The surface covered by the starting nanobody is a stretch of β-strand with a helix alongside it, on a MuT/NUDIX protein that may be represented here by a single domain. Nothing was measured: every structure and outcome below is a computed prediction.

Target sequence: MLKIRKRRRSTAIIETPRGILVVAGRRGLYVLPGGGTNKGESITQAIVRELKEETGLIVTGARFLFEHAGHVQRAYSGIYFKDYHTVYLIKASGIARPLNEVKYINYYSPDSEIKLSRTTKEIIDRFYEFKRTII

Starting nanobody: QVQLVESGGGLVQAGGSLRLSCAASGITSRITFMGWYRQAPGKERELVAGILSFADSTYYADSVKGRFTISRDNAKNTVYLQMNSLKPEDTAVYYCAADIFTYDFKEYWGQGTQVTVSS

Co-folded model of the target and the binder:
Amino acid sequence: MLKIRKRRRSTAIIETPRGILVVAGRRGLYVLPGGGTNKGESITQAIVRELKEETGLIVTGARFLFEHAGHVQRAYSGIYFKDYHTVYLIKASGIARPLNEVKYINYYSPDSEIKLSRTTKEIIDRFYEFKRTII
Amino acid sequence: QVQLVESGGGLVQAGGSLRLSCAASGITSRITFMGWYRQAPGKERELVAGILSFADSTYYADSVKGRFTISRDNAKNTVYLQMNSLKPEDTAVYYCAADIFTYDFKEYWGQGTQVTVSS
Repeated sequence: MLKIRKRRRSTAIIETPRGILVVAGRRGLYVLPGGGTNKGESITQAIVRELKEETGLIVTGARFLFEHAGHVQRAYSGIYFKDYHTVYLIKASGIARPLNEVKYINYYSPDSEIKLSRTTKEIIDRFYEFKRTII
Repeated sequence: QVQLVESGGGLVQAGGSLRLSCAASGITSRITFMGWYRQAPGKERELVAGILSFADSTYYADSVKGRFTISRDNAKNTVYLQMNSLKPEDTAVYYCAADIFTYDFKEYWGQGTQVTVSS
């Protein structure tokens, strides 16, 4: 029987005139900014902290969009895990820059040639679909 | 219609104090953020301090930590910025800003109040 560790992730969509903010580590695979919660931290507190740590951006607004289940993946340790994203539309102040584990920052639009993780592409596609039904 | 009215700016000597106020009126939705930005001549507007209601937290720029304190009176929809140990570098127009809970994040700004710190 396969043991799958479930991980709760806060995940940010930040729309700018240049596109949706995405970040990458050394491998150059872009993902939406965010991360897991610390002990005693709410999911909204986690997104505020993660955005500042990764980009220096200061979150000034957050609106829940949807939950998104990632795909089963195998960690280096051999443990299987599946991420569950709580996706927020984020308003932020400041100029994004790569900090800490983030090495690259980019802005995704449908015409971009940016390498996105599978889950990030799925989330962004859902966001565009979500906008069409609201507008 | 939402309006933000700042007060409390002025001229003060270095090391002095000022207290800025920002009263919000016309609120029809929940405020998610209220805070203070400043802009010095020739510089970009920067966030100085903010109350992040959606995360029950506050923000301070590194340049003002320990000297400035933001607080809110929920009954009056008013935020305050207590500015202590003022430096000439704090000289700027200070703007109150609020973000209101909507899908598109409606953003409102005050007219600004001048703070001048003389050496």

Residues are numbered sequentially along each chain, not by an antibody scheme. Each variant was compared with its parent, the best design at that point.

The first variant was Tyr59Gly/Phe101Tyr. In the parent, Tyr59 of CDR2 lay against target Ile58, and Phe101 of CDR3 against target Arg63. The variant was inferior by the score and could not be placed reliably on the target. Glycine would leave Ile58 less covered, although the pairing did not isolate that effect.

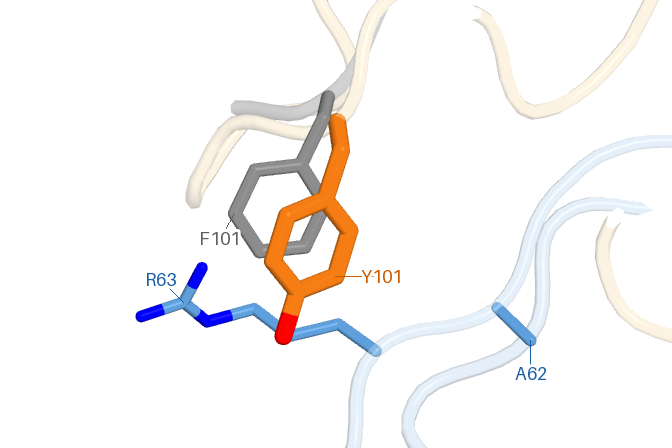
Phe101Tyr near target Ala62 and Arg63, with the old side chain gray, the new one orange and target residues blue. Each close-up shows one of several predicted models, with close polar atoms joined by dashes; some don't hold up in repeat predictions, and the text doesn't count them.

Tyr103Gly/Phe105Leu altered two CDR3 aromatics. Tyr103 contacted target Arg63, Leu89, Phe130 and Ile134, while Phe105 spanned target Gly61, Ala62, Arg63, Leu89, Ile90 and Lys91. The score was inferior, and the binding mode became uncertain. Losing both rings probably removed too much nonpolar surface.

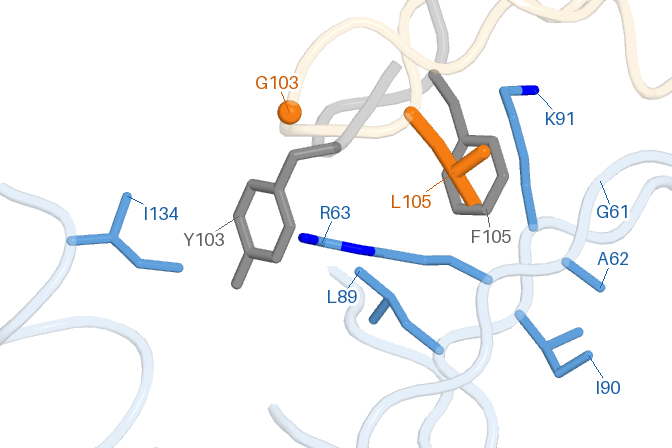
Phe105Leu and Tyr103Gly with target Gly61 to Arg63, Leu89 to Lys91 and Ile134.

Arg30Ser shortened a CDR1 residue that had no stable contact with the target. The score was essentially unchanged, and the parent was retained. Serine likewise made no lasting contact, and a new backbone hydrogen bond between binder Thr102 and target Arg63 brought no evident benefit.

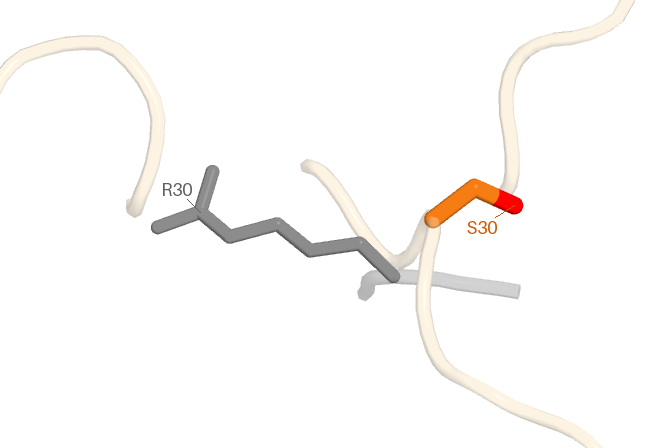
Arg30Ser, with no target residue near enough to draw.

Tyr59Lys/Phe105Leu replaced the ring on target Ile58 and the ring lying across both target strands. This variant proved inferior, with no dependable placement. Lysine may be a poor partner for isoleucine, and leucine lacks the broad face of phenylalanine, so either change could have been responsible.

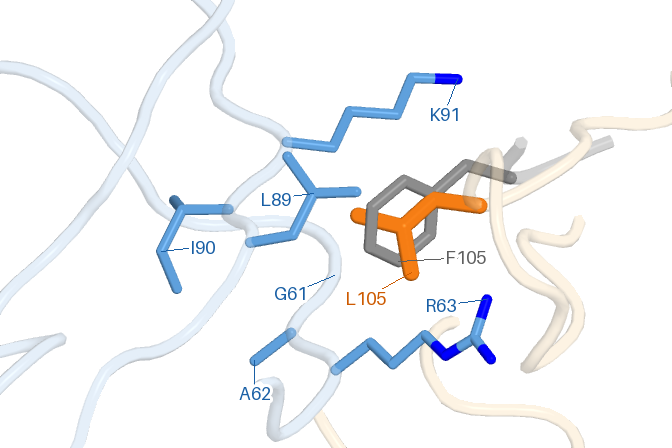
Phe105Leu with target Gly61 to Arg63 and Leu89 to Lys91.

In Thr32Leu/Tyr59Asp, the CDR1 threonine had only grazed target Thr60 and Gly61, and the tyrosine had covered Ile58. The score placed it below the parent, and its pose was unresolved. A carboxylate would suit the nonpolar Ile58 poorly, though the bulkier leucine may also have interfered.

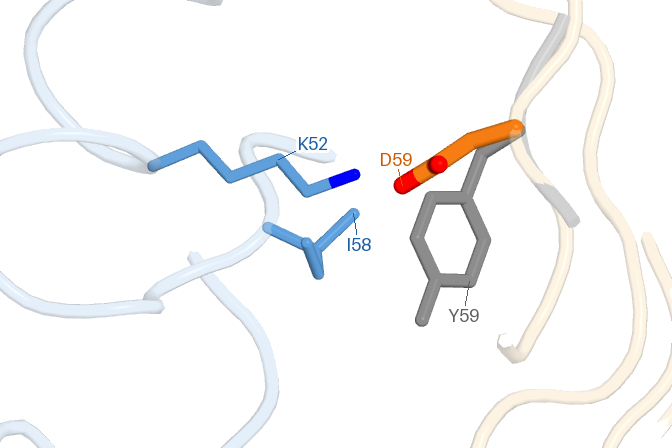
Tyr59Asp near target Lys52 and Ile58, with the variant superimposed on the parent's pose.

Phe33Leu changed only the CDR1 ring resting on target Thr60. It was inferior by the score, and no convincing complex was predicted. Because leucine is also hydrophobic, the size or flat shape of the ring appeared to matter.

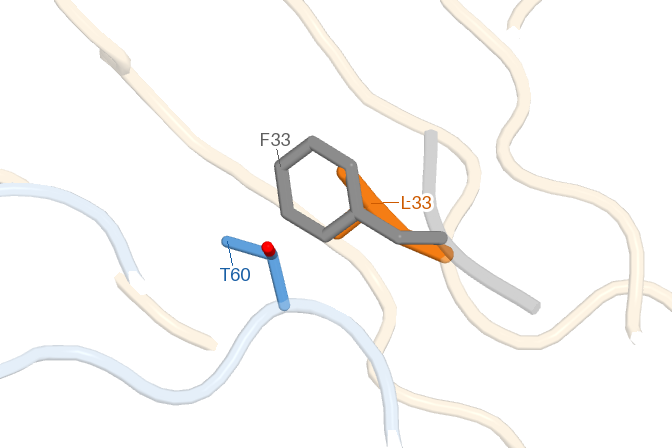
Phe33Leu beside target Thr60.

Tyr103Arg/Phe105Arg put positive charges in place of the two rings that shared target Arg63 and Leu89. An inferior score resulted, without a trustworthy pose. Repulsion from target Arg63 and Lys91 and lost nonpolar packing were both plausible, but neither could be assigned to one position.

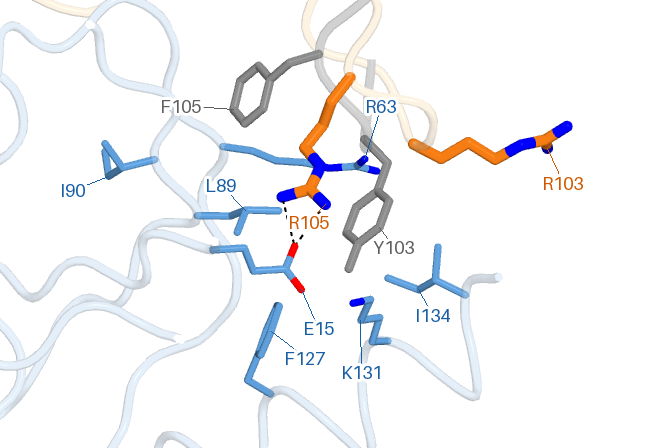
Phe105Arg and Tyr103Arg with target residues including Arg63, Leu89, Ile90, Lys131 and Ile134.

Thr102Asp introduced an acid at a CDR3 position that only brushed target Arg63. It scored about level with the parent and was not adopted. The aspartate remained just as peripheral, which suggested that an opposite charge near Arg63 offers little without close contact.

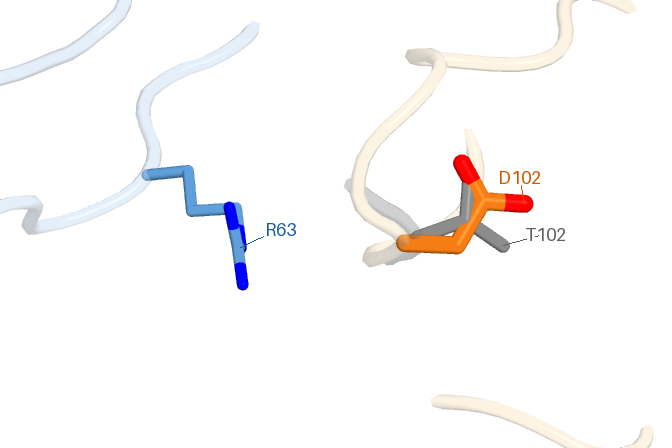
Thr102Asp near target Arg63.

Phe54Tyr/Tyr103Thr combined changes in CDR2 and CDR3. Phe54 lay against target Val48 and Val59 through Ala62 and made a backbone hydrogen bond to Thr44, while Tyr103 reached Arg63, Leu89, Phe130 and Ile134. The pair was inferior, and its position on the target was uncertain. The added hydroxyl may not have fitted between helix and strand, although the loss of the Tyr103 ring confounded this reading.

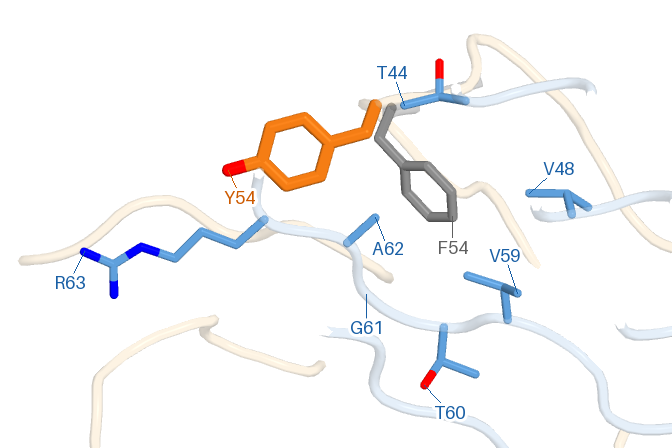
Phe54Tyr with target Thr44, Val48 and Val59 to Arg63.

Asp104Gly removed a CDR3 side chain that made no persistent target contact. The variant was far superior by the score and became the parent. Gly104 made no steady contact either, but the interface shifted around it. Binder Thr32 gained a hydrogen bond to the backbone of target Thr60, framework Tyr37 gained one to target Ser93, and Phe54 added packing against target Thr44. Meanwhile, Tyr103 left target Arg63 and Ile134, and Phe105 also left Arg63. The effect was presumably indirect: glycine permits backbone angles that other residues disfavor and may have let CDR3 settle better, while removal of the charge may also have helped.

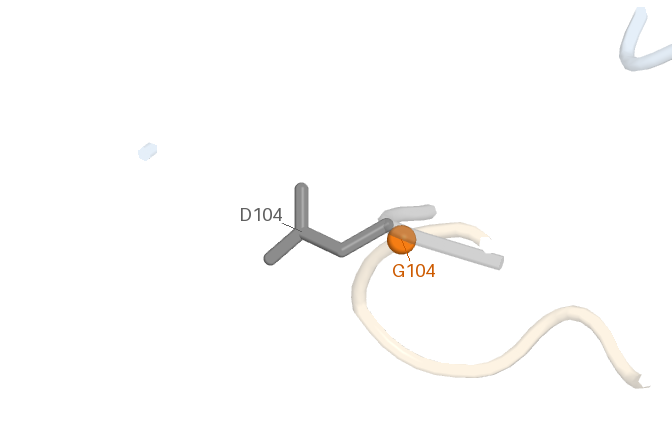
Asp104Gly, with no target residue within drawing range.

Ala55Leu/Phe105Thr was made on this new parent. Ala55 of CDR2 contacted target Thr44 and Gln45, with a backbone hydrogen bond to the latter, and Phe105 still covered Gly61, Ala62 and Leu89 through Lys91. The score was far inferior, and no reliable pose emerged. A small, polar threonine could hardly replace the ring, but crowding by leucine was not excluded by this variant.

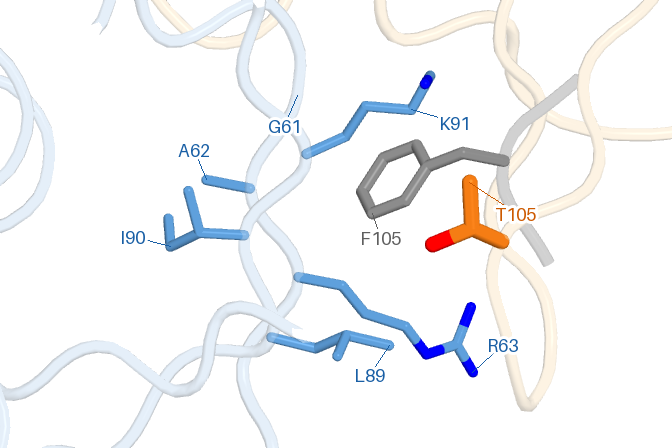
Phe105Thr with target Gly61 to Arg63 and Leu89 to Lys91.

Glu107Ile replaced the CDR3 glutamate that formed a salt bridge with target Lys91. By the score it was far inferior, and the complex was poorly defined. Isoleucine cannot pair with a charged amine, so this single change pointed to the salt bridge as an important anchor.

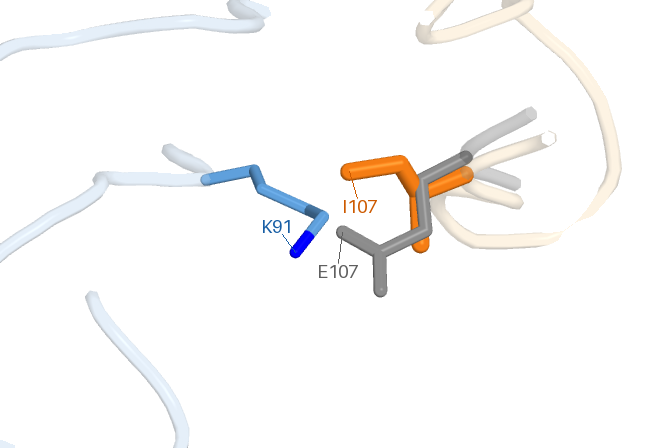
Glu107Ile beside target Lys91.

Ile100Val/Tyr103Arg changed two CDR3 residues, neither of which held a steady target contact in this parent. The variant was superior, and both changes were carried forward. Val100 stayed off the target, Arg103 only skimmed target Ile135, and binder Thr32 gained packing against target Gly61. These small differences did not clearly explain the gain or show which change produced it. Arginine at 103 was evidently acceptable here, with Gly104 and Phe105 beside it.

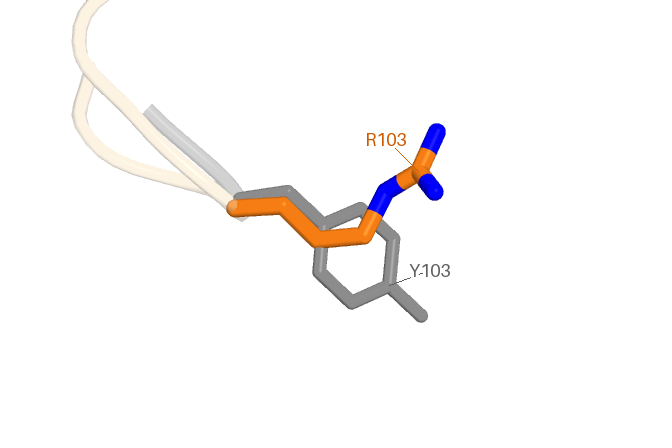
Tyr103Arg, with no target residue close enough to be shown.

Ala55Gly deleted the methyl group of the residue set against target Thr44 and Gln45. The result was far inferior to the parent. Gly55 lost Gln45 and kept only a marginal contact with Thr44. Neighboring Phe54 lost its hydrogen bond to Thr44 and its packing on target Val59 and Thr60, and instead met target Ile47 and Tyr88. Less packing and a more flexible backbone probably let the tip of CDR2 slip from its seat.

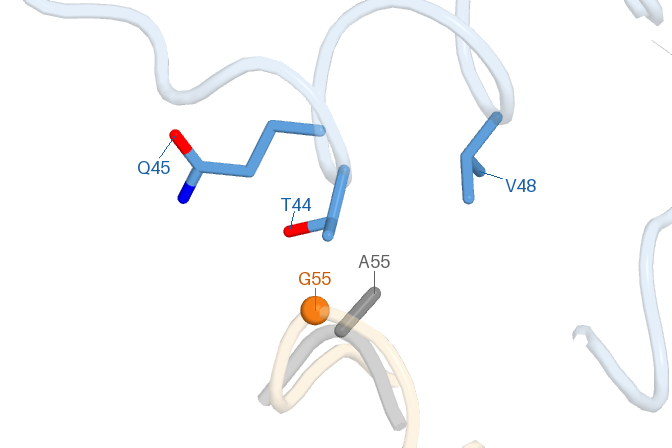
Ala55Gly with target Thr44, Gln45 and Val48.

Phe101Tyr, this time alone, added a hydroxyl to the ring on target Arg63. The score hardly moved, and the parent was kept. Tyrosine preserved the Arg63 contact, although binder Phe54 lost its packing on target Thr44. Either ring seemed adequate, which made Tyr59Gly the likelier cause of the first variant's result, with the caveat that the parents differed.

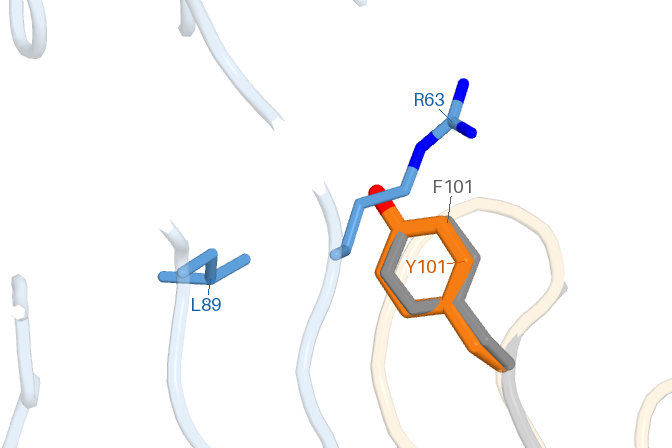
Phe101Tyr with target Arg63 and Leu89.

Ala55Leu, also alone, enlarged the side chain touching target Thr44 and Gln45. It was comparable by the score and was not carried forward. Leucine kept both contacts and reached target Val48, binder Glu107 added packing on target Lys91, and binder Lys65 no longer sat near the like charge of target Lys52. However, the backbone hydrogen bonds to Thr44 and Gln45 were lost, so gains and losses may have offset each other. This tolerance of leucine implicated Phe105Thr in the earlier pairing, albeit on a different parent.

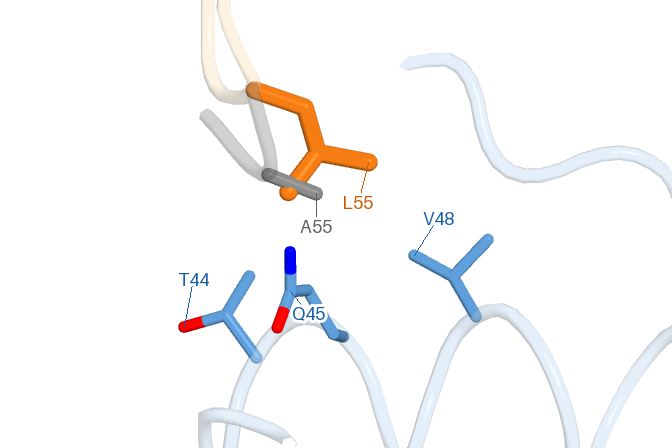
Ala55Leu with target Thr44, Gln45 and Val48.

The best design overall carried Ile100Val/Tyr103Arg/Asp104Gly. It was far superior to the start by the score, and its interface was predicted with confidence.

Final nanobody: QVQLVESGGGLVQAGGSLRLSCAASGITSRITFMGWYRQAPGKERELVAGILSFADSTYYADSVKGRFTISRDNAKNTVYLQMNSLKPEDTAVYYCAADVFTRGFKEYWGQGTQVTVSS

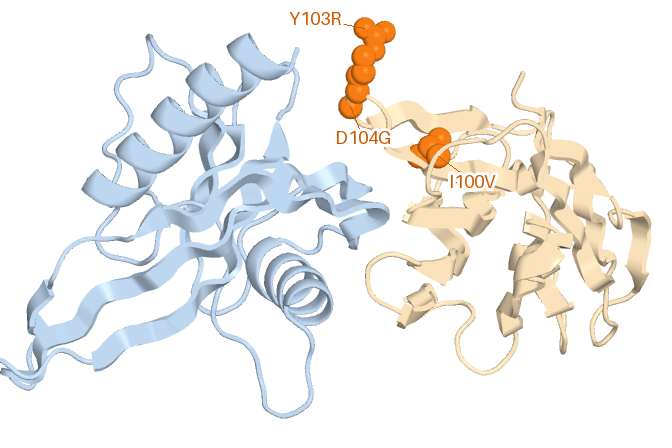
The final complex, with the target pale blue, the binder pale orange and the side chains that differ from the start as orange spheres.

On this target, the predictions favored aromatic cover for the strands and an acid at their exposed lysine. The clearest evidence, from single changes, supported binder Phe33 on target Thr60, Glu107 paired with target Lys91, and a side chain at 55 against the helix, where alanine or leucine served. Binder Asp99 also bridged to Lys91 and hydrogen-bonded to Thr60, but was never varied. Paired changes gave less direct support for Phe105 across the two strands, Tyr59 on target Ile58 and Phe54 between helix and strand. Either phenylalanine or tyrosine at 101 suited target Arg63.

Away from direct contact, the predictions favored glycine at 104, which accompanied hydrogen bonds from binder Thr32 and Tyr37, and then the Val100/Arg103 pair. The changes tried at 30 and 102 mattered little. They argued against glycine at 55, leucine at 33, a nonpolar replacement for Glu107 and, more tentatively, loss of the rings at 59 and 105.